# Fitting a helical minibinder to the ThsB TIR-like domain

How do you pack a helix against a surface that mixes charged, polar and greasy groups? Hydrophobic side chains gain from being covered, while carboxylates and amides need either a partner or continued access to water. That is the problem at this largely helical site on the Thoeris protein ThsB, a TIR-like domain-containing protein from Pseudomonadota.

Target sequence: MRALWRQKGEKMAKTRVFTSFDFDHDEDLRNLLVGQSKNQDSPFELADWSVKEHMTGDWKAKVRTRIRSAQQVIIICGEYTHTATGVSAELDIAKEEKKPYFLLWGRSSKTCMKPVSALAQDKIYKWTWDNLKSLIGGAR

The 64-residue starting binder: VNSREERAAEIEAELARLRRQMRGLQEMAEGFPEGSEMRKFADRAMREVAEDMRALQEELEALQ

Structure prediction before any mutation:
């Protein structure tokens, strides 16, 4: 599987990304990714998603709509992601919708966990700026 | 139940949530080398959280 980006220096339209994370423990990691998306040379933009949507009753339908409109899904993995049923549900939706996804190692000095719905072969990738740009480009 | 009191409680809960996020970002930034790109991204995230906290604090003060 090759990156969709073609040439060094040529810009395509920014990749729209849906981000799944453990709301109870890893909201700081989501904020880090938001900051990266705002960088001038960022190859991606985040789908608009407010915290309040997780608090409404029909949240899975809202998440599915967001994932359908996104081109990729990023799963941020922290210390407790295996207990985050919302993340596991969002990954299941991404798989049902046939969306490309990848997992990020969110805390470099900690053991980070996959959501229970992840496949055994799903890798958790190192989170650096260069690696994130390569992953968005399809280098995985 | 007073809607002003309900909004104030809502704001205080949100501020507590943002303080937890700020602490996490501070710890994360300390783990990145000074001057690194990841340190710069953590610092940006902290500034944005601080702006959100400031706006909520101003709203809370106006309700009191």
């Amino acid at each position: 599987m090759r990156a969709l980006w073609r040439q060094k220096g040529e810009k395509m339209a920014k990749t729209r990304v849906f981000t799944s994370f453990d709301f109870d423990h890893d909201e700081d990691l989501r904020n880090l990714l938001v900051g990266q998306s705002k960088n001038q040379d960022s190859p991606f933009e985040l789908a608009d998603w407010s915290v309040k949507e997780h608090m409404t009753g029909d949240w899975k339908a809202k998440v599915r709509t967001r994932i359908r409109s996104a081109q990729q899904v990023i799963i941020i993995c922290g210390e407790y992601t295996h207990t985050a049923t919302g993340v596991s549900a969002e990954l299941d939706i991404a798989k049902e919708e046939k969306k490309p996804y990848f997992l990020l190692w969110g805390r470099s000095s900690k053991t980070c966990m996959k959501p229970v719905s992840a496949l055994a072969q799903d890798k958790i990738y190192k989170w650096t700026w260069d690696n994130l740009k390569s992953l968005i480009g399809g280098a995985r | 139940v007073n809607s002003r009191e309900e909004r104030a409680a809502e704001i205080e809960a949100e501020l507590a949530r943002l303080r937890r996020q700020m602490r996490g970002l501070q710890e994360m930034a300390e783990g990145f080398p000074e001057g690194s790109e990841m340190r710069k991204f953590a610092d940006r995230a902290m500034r944005e959280v601080a702006e959100d906290m400031r706006a909520l604090q101003e709203e809370l003060e106006a309700l009191q």

The interfaces here are computer models, and every effect on binding is a prediction from them, not a measurement. Each design is compared with the parent sequence, meaning the best one so far.

## 1. F41L/V49A

F41L/V49A, in the binder's second helix, is predicted to diminish binding sharply. In the parent sequence, F41 lies against target Q36, N39 and W129, while V49 only grazes target N31. The variant cannot be placed reliably on the target. Disturbed packing at position 41 is a plausible cause, but neither substitution is tested alone.

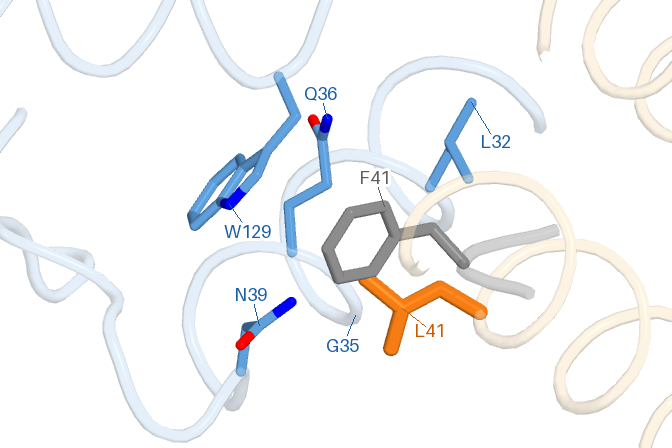
F41L beside target Q36, N39 and W129, with the old side chain in gray, the new one in orange and target residues in blue. Throughout, dashed lines are the polar contacts of just the one model drawn; the description keeps to bonds found in a majority of the models.

## 2. L25I/M28E

In the first helix, L25I/M28E makes a far poorer predicted binder. Binder L25 normally meets target D28, and binder M28 covers target L29 and L32. No dependable binding arrangement emerges afterward. Glutamate would put a charge against two leucines and near an aspartate, which is probably costly, and β-branched isoleucine may also fit less well.

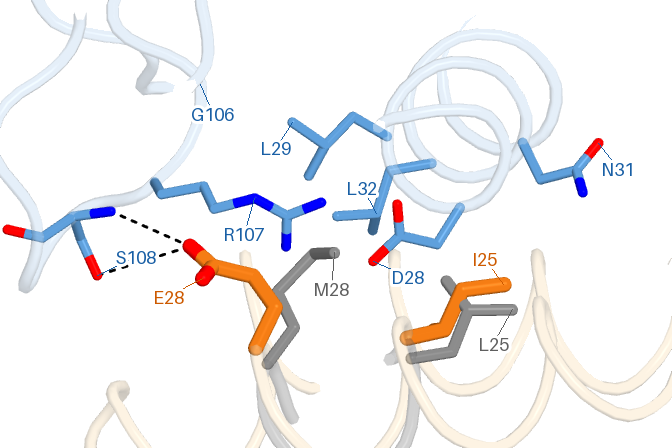
M28E and L25I with target D28, L29, N31 and L32.

## 3. L25M/F41W

The pair L25M/F41W is predicted to be very harmful. Binder M25 keeps the contact with target D28 and adds N31 and L32, and both existing interface methionines gain neighbors. However, W41 retains target Q36 and N39 while losing W129, and binder R44 loses its hydrogen bond to the target G35 backbone. The larger ring may unseat the second helix, outweighing the added contacts.

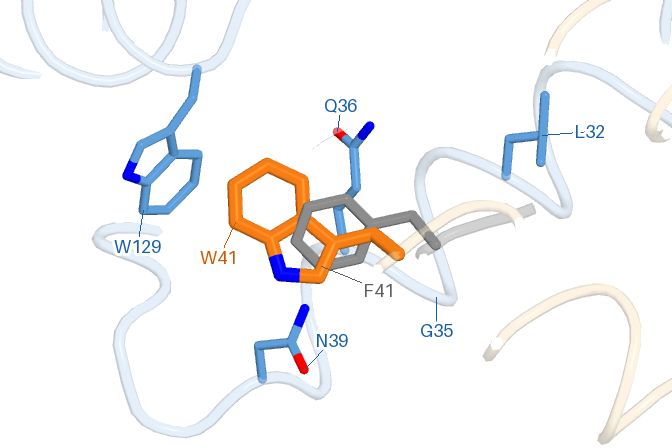
F41W among target G35, Q36, N39 and W129.

## 4. E37D/M38S

Shortening two neighbors with E37D/M38S is predicted to diminish binding greatly. Binder E37 rests on target W129, close to the like charge of D130, and M38 lies against target W127 and T128. The variant's placement is too uncertain to read contacts from. A reasonable inference is that the pair removes nonpolar surface from this tryptophan-rich patch while keeping the unfavorable charge.

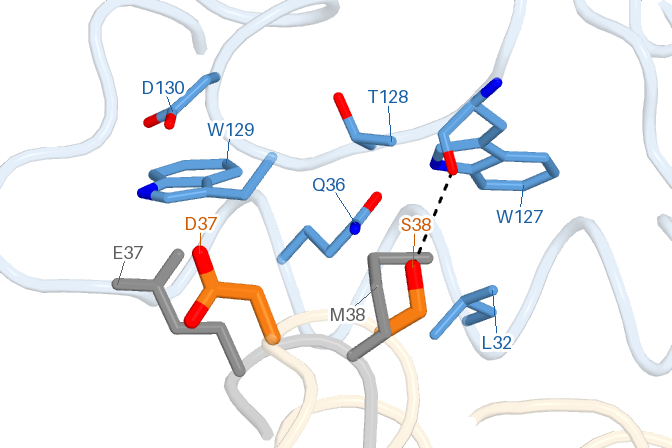
M38S and E37D near target W127, T128, W129 and D130.

## 5. E37Y/E48D

E37Y/E48D is predicted to be harmless, with no clear gain, so the parent sequence stays. Tyrosine preserves the contact with target W129 and removes the charge near D130, while D48 keeps the salt bridge to target K38. Elsewhere, binder R17 picks up target F23, but binder R7 approaches the like-charged target K52. These effects may cancel, or each may be small.

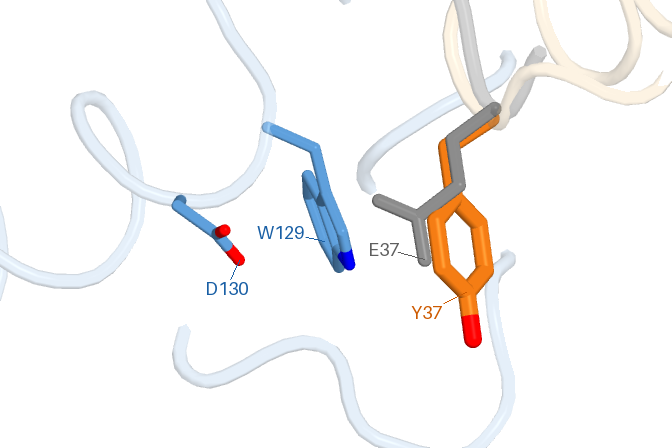
E37Y next to target W129 and D130.

## 6. A13R/G24S

With A13R/G24S, the design is a much poorer predicted binder. Position 13 has no consistent target contact as either residue. G24 only skims target D28, and serine adds a hydrogen bond to it. The contacts do not explain the loss, but they do show that a new hydrogen bond is no guarantee of improvement.

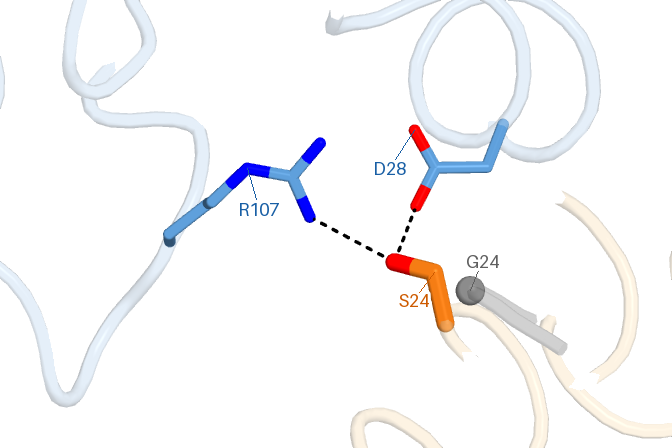
G24S with target D28 and R107.

## 7. Q21N

The single substitution Q21N is predicted to boost binding. Glutamine hydrogen-bonds to target E27 and N31. Asparagine, one methylene shorter, keeps the hydrogen bond and packing with target E27 but gives up N31. Perhaps the less flexible side chain holds that carboxylate at a lower entropic cost. Q21N joins the parent sequence.

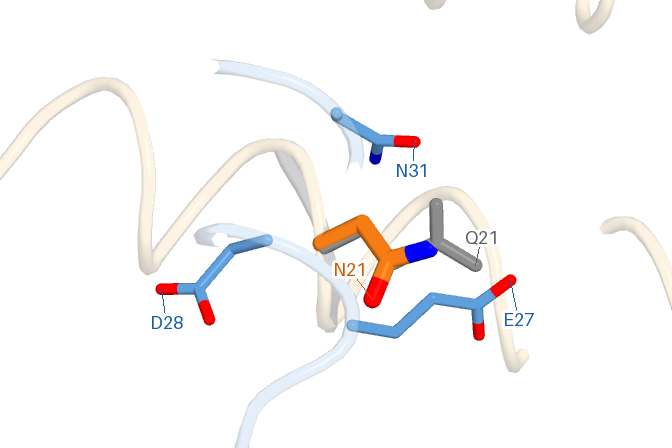
Q21N beside target E27, D28 and N31.

## 8. R17K/N21R

Predicted binding falls steeply with R17K/N21R. Binder R17 ordinarily lies against target F23 and forms a salt bridge with target E27, which also accepts a hydrogen bond from binder N21. The variant finds no convincing fit. Both replacements are positive, so charge alone seems insufficient for this glutamate, and reach and hydrogen-bond geometry probably matter too.

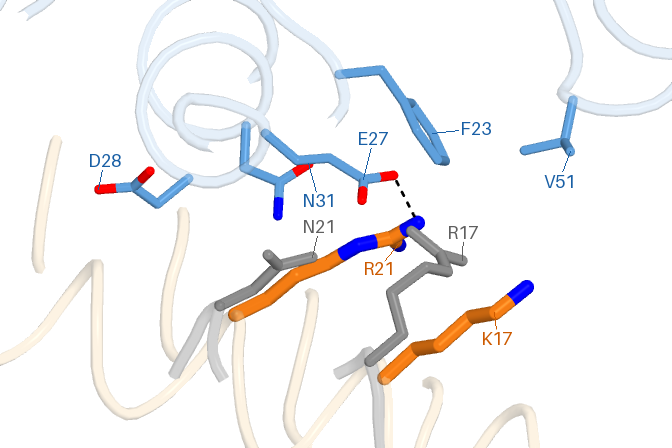
N21R and R17K near target F23, E27, D28 and N31.

## 9. F41Y/A42K

F41Y/A42K is predicted to be strongly harmful. F41 sits against target Q36, N39 and W129, and A42 just reaches target L32. With no trustworthy model of the new complex, the cause is uncertain. The tyrosine hydroxyl could lack a partner, or lysine could force bulk and charge against the leucine.

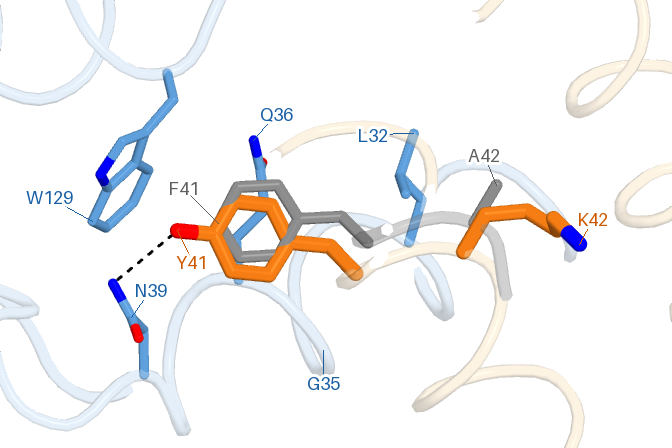
F41Y and A42K with target L32, Q36, N39 and W129.

## 10. E37I/F41G

E37I/F41G gives a better predicted binder. I37 keeps the contact with target W129, adds packing against N39 and removes the negative charge near D130. Glycine gives up the ring's packing, but positions 37 and 41 now both form backbone hydrogen bonds with target N39. Binder F32 also gains target L32 and M38 gains target Q36, although R17 and A45 lose packing against target E27 and N31, respectively.

Removing the ring may let the helix settle closer while isoleucine covers the tryptophan. The credit cannot be divided, and both substitutions carry forward.

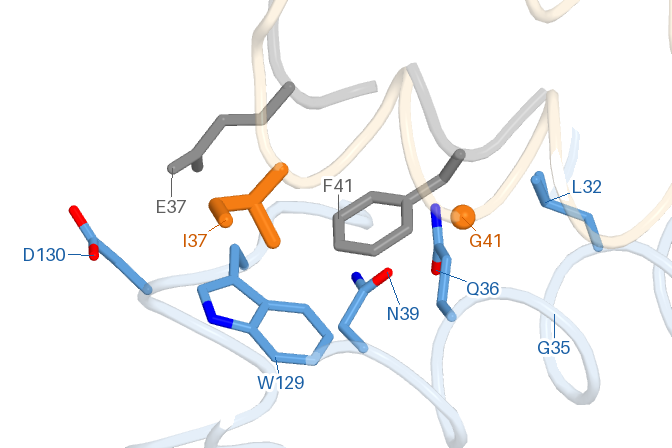
F41G and E37I among target Q36, N39, W129 and D130.

## 11. F32Y/R44D

F32Y/R44D is predicted to diminish binding. In the binder's loop, F32 rests on target L32, whereas tyrosine only brushes L32 and Q36. R44 lies along target G35 and K38 and hydrogen-bonds to N39 and the G35 backbone, while aspartate hardly reaches that glycine. Both positions lose contact, so either could be responsible.

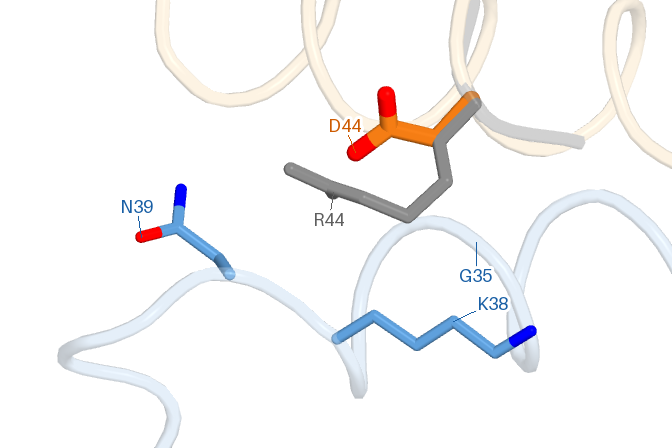
R44D beside target G35, K38 and N39.

## 12. A13S

A13S leaves predicted binding essentially unchanged and is not kept. Neither alanine nor serine makes a lasting contact with the target, which suggests that this first-helix position lies outside the interface.

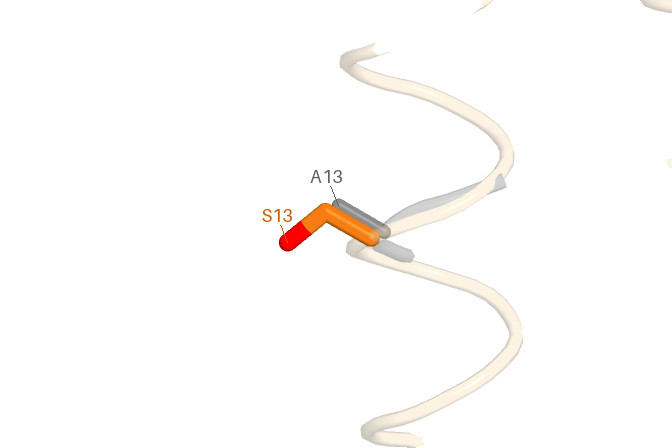
A13S, with no target residue near enough to draw.

## 13. M28G/M38A

Trimming two methionines with M28G/M38A is predicted to be highly harmful. Binder M28 spans target D28, L29 and L32, but glycine scarcely meets L32. M38 spans target Q36, W127, T128 and W129, but alanine offers only a backbone hydrogen bond with Q36. Binder F32 gains target W127, apparently too little to replace the lost packing. Glycine may also weaken the first helix.

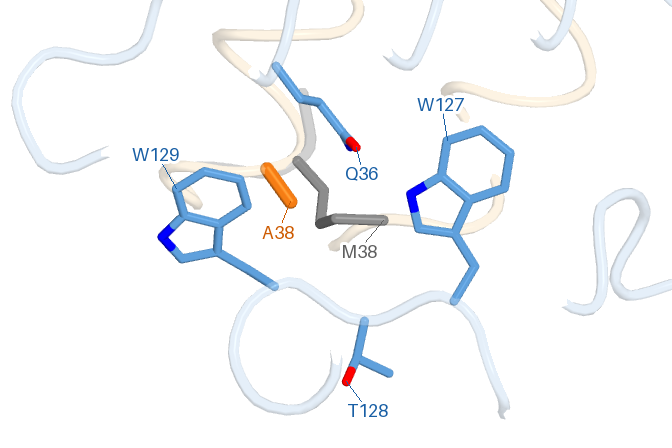
M38A with target Q36, W127, T128 and W129.

## 14. A42F

A42F alone produces a far poorer predicted binder. Alanine makes only glancing contact with target L32, and the phenylalanine variant has no reliable bound arrangement. A light contact need not mean an empty pocket. There is probably no room for a large side chain here, which would also fit the result with lysine in design 9.

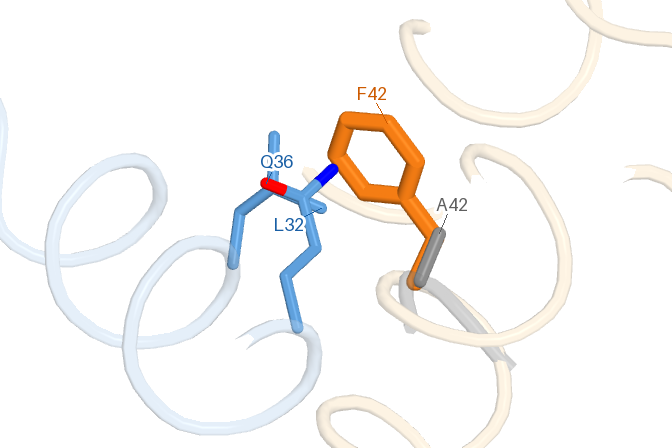
A42F laid onto the parent sequence's pose, near target L32 and Q36.

## 15. R44S/A45Q

A large drop in binding is predicted for R44S/A45Q. In the parent sequence, R44 engages target G35, K38 and N39, while A45 sits lightly against target N31, L32 and G35. The new complex cannot be modelled with confidence. Serine may supply too little packing, or glutamine may crowd the place where the binder and target helices meet.

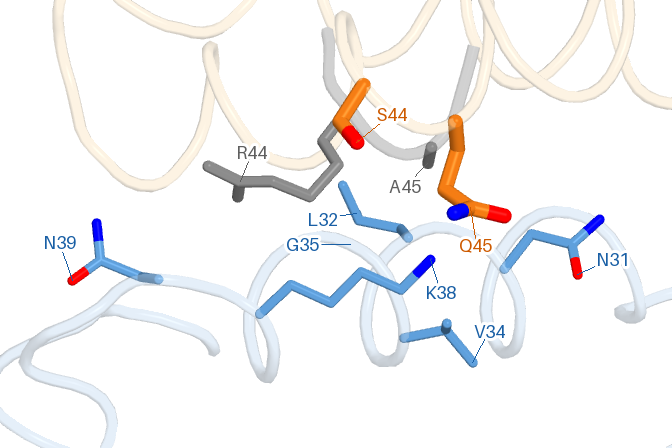
A45Q and R44S near target N31, L32, G35, K38 and N39.

## 16. E48D

On its own, E48D is predicted to be harmless but no better, and it is not adopted. Aspartate retains the salt bridge with target K38 without glutamate's packing against it, and binder R44 loses its hydrogen bond to the target G35 backbone. As in design 5, the length of this acid seems to matter little.

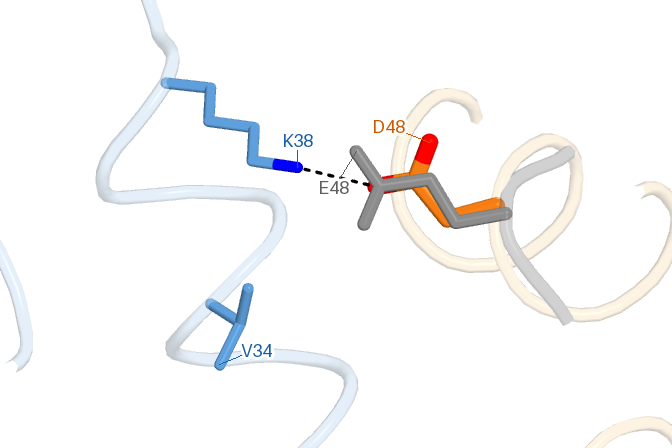
E48D beside target V34 and K38.

## 17. R44T/E48I

R44T/E48I is predicted to be helpful. T44 keeps the packing against target G35 and K38 without arginine's hydrogen bonds, and I48 lies against K38 without a salt bridge. Exposed polar interactions compete with water, and lysine has a long hydrocarbon stem, so compact side chains that cover it may serve better. The two substitutions enter the parent sequence together, their separate effects unknown.

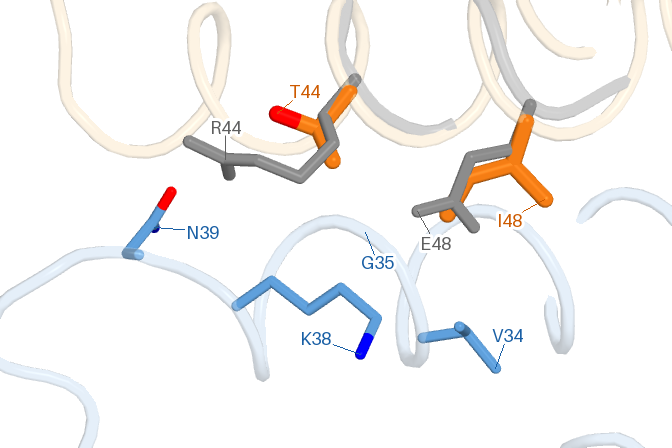
R44T and E48I with target V34, G35, K38 and N39.

## 18. F32M

The loop substitution F32M makes no appreciable difference to predicted binding, so phenylalanine stays. Either side chain rests against target L32, suggesting that this contact calls for hydrophobic surface and does not depend on an aromatic ring.

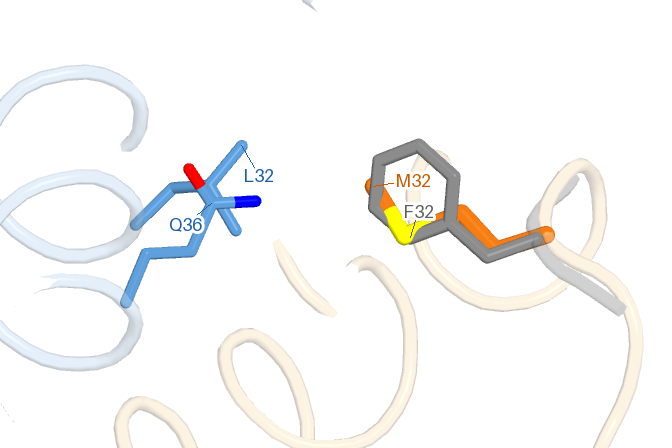
F32M next to target L32 and Q36.

## 19. R17Y/G41L

R17Y/G41L is predicted to diminish binding severely. R17 supplies packing and a salt bridge to target E27, and G41 sits just within reach of target L32, G35, Q36 and N39. The variant yields no credible placement. Tyrosine cannot replace the salt bridge, and leucine may push the second helix away, so either could account for the loss.

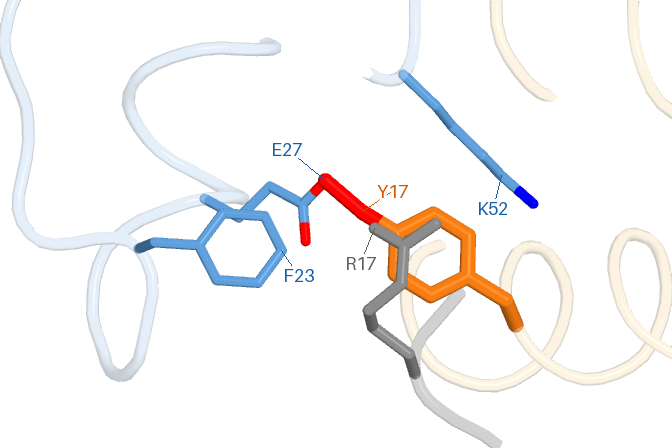
R17Y near target F23, E27 and K52.

## What this target wants from a binder

The best sequence is design 17, which carries Q21N/E37I/F41G/R44T/E48I. It is a far better predicted binder than the start, and its interface is modelled with confidence.

Final sequence: VNSREERAAEIEAELARLRRNMRGLQEMAEGFPEGSIMRKGADTAMRIVAEDMRALQEELEALQ

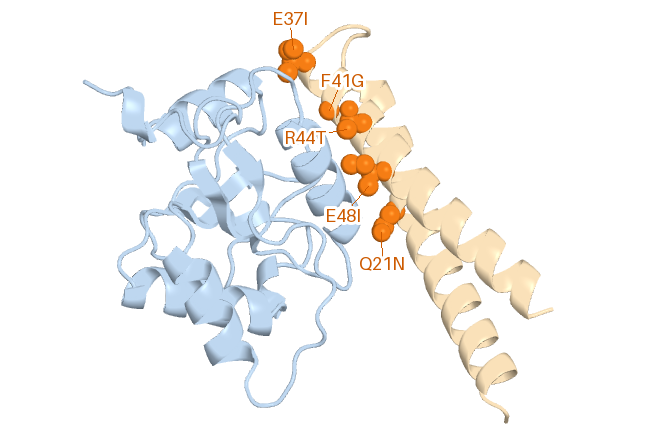
The final complex, with the target in pale blue, the binder in pale orange and the side chains that differ from the start as orange spheres.

At the polar end of the site, the predictions favor binder R17 and N21 as a salt bridge and a short hydrogen-bond donor for target E27. Across the middle, they favor hydrophobic cover: binder L25, M28 and F32 converge on target L32, with methionine also tolerated at position 32. Binder I37 meets target W129, and M38 stretches across target Q36 and W127 through W129.

Farther along the second helix, the predictions favor small residues at binder positions 41, 42 and 45, followed by T44 and I48 against target K38 and V49 against target N31. Glycine at 41 is supported only together with I37, and T44 only with I48.

The predictions argue against shortening both interface methionines, placing charge against the target's leucines, adding bulk at position 42 or replacing the R17 and N21 pair. Most of that evidence comes from paired substitutions, but overall it favors a close fit over extra hydrogen bonds and salt bridges.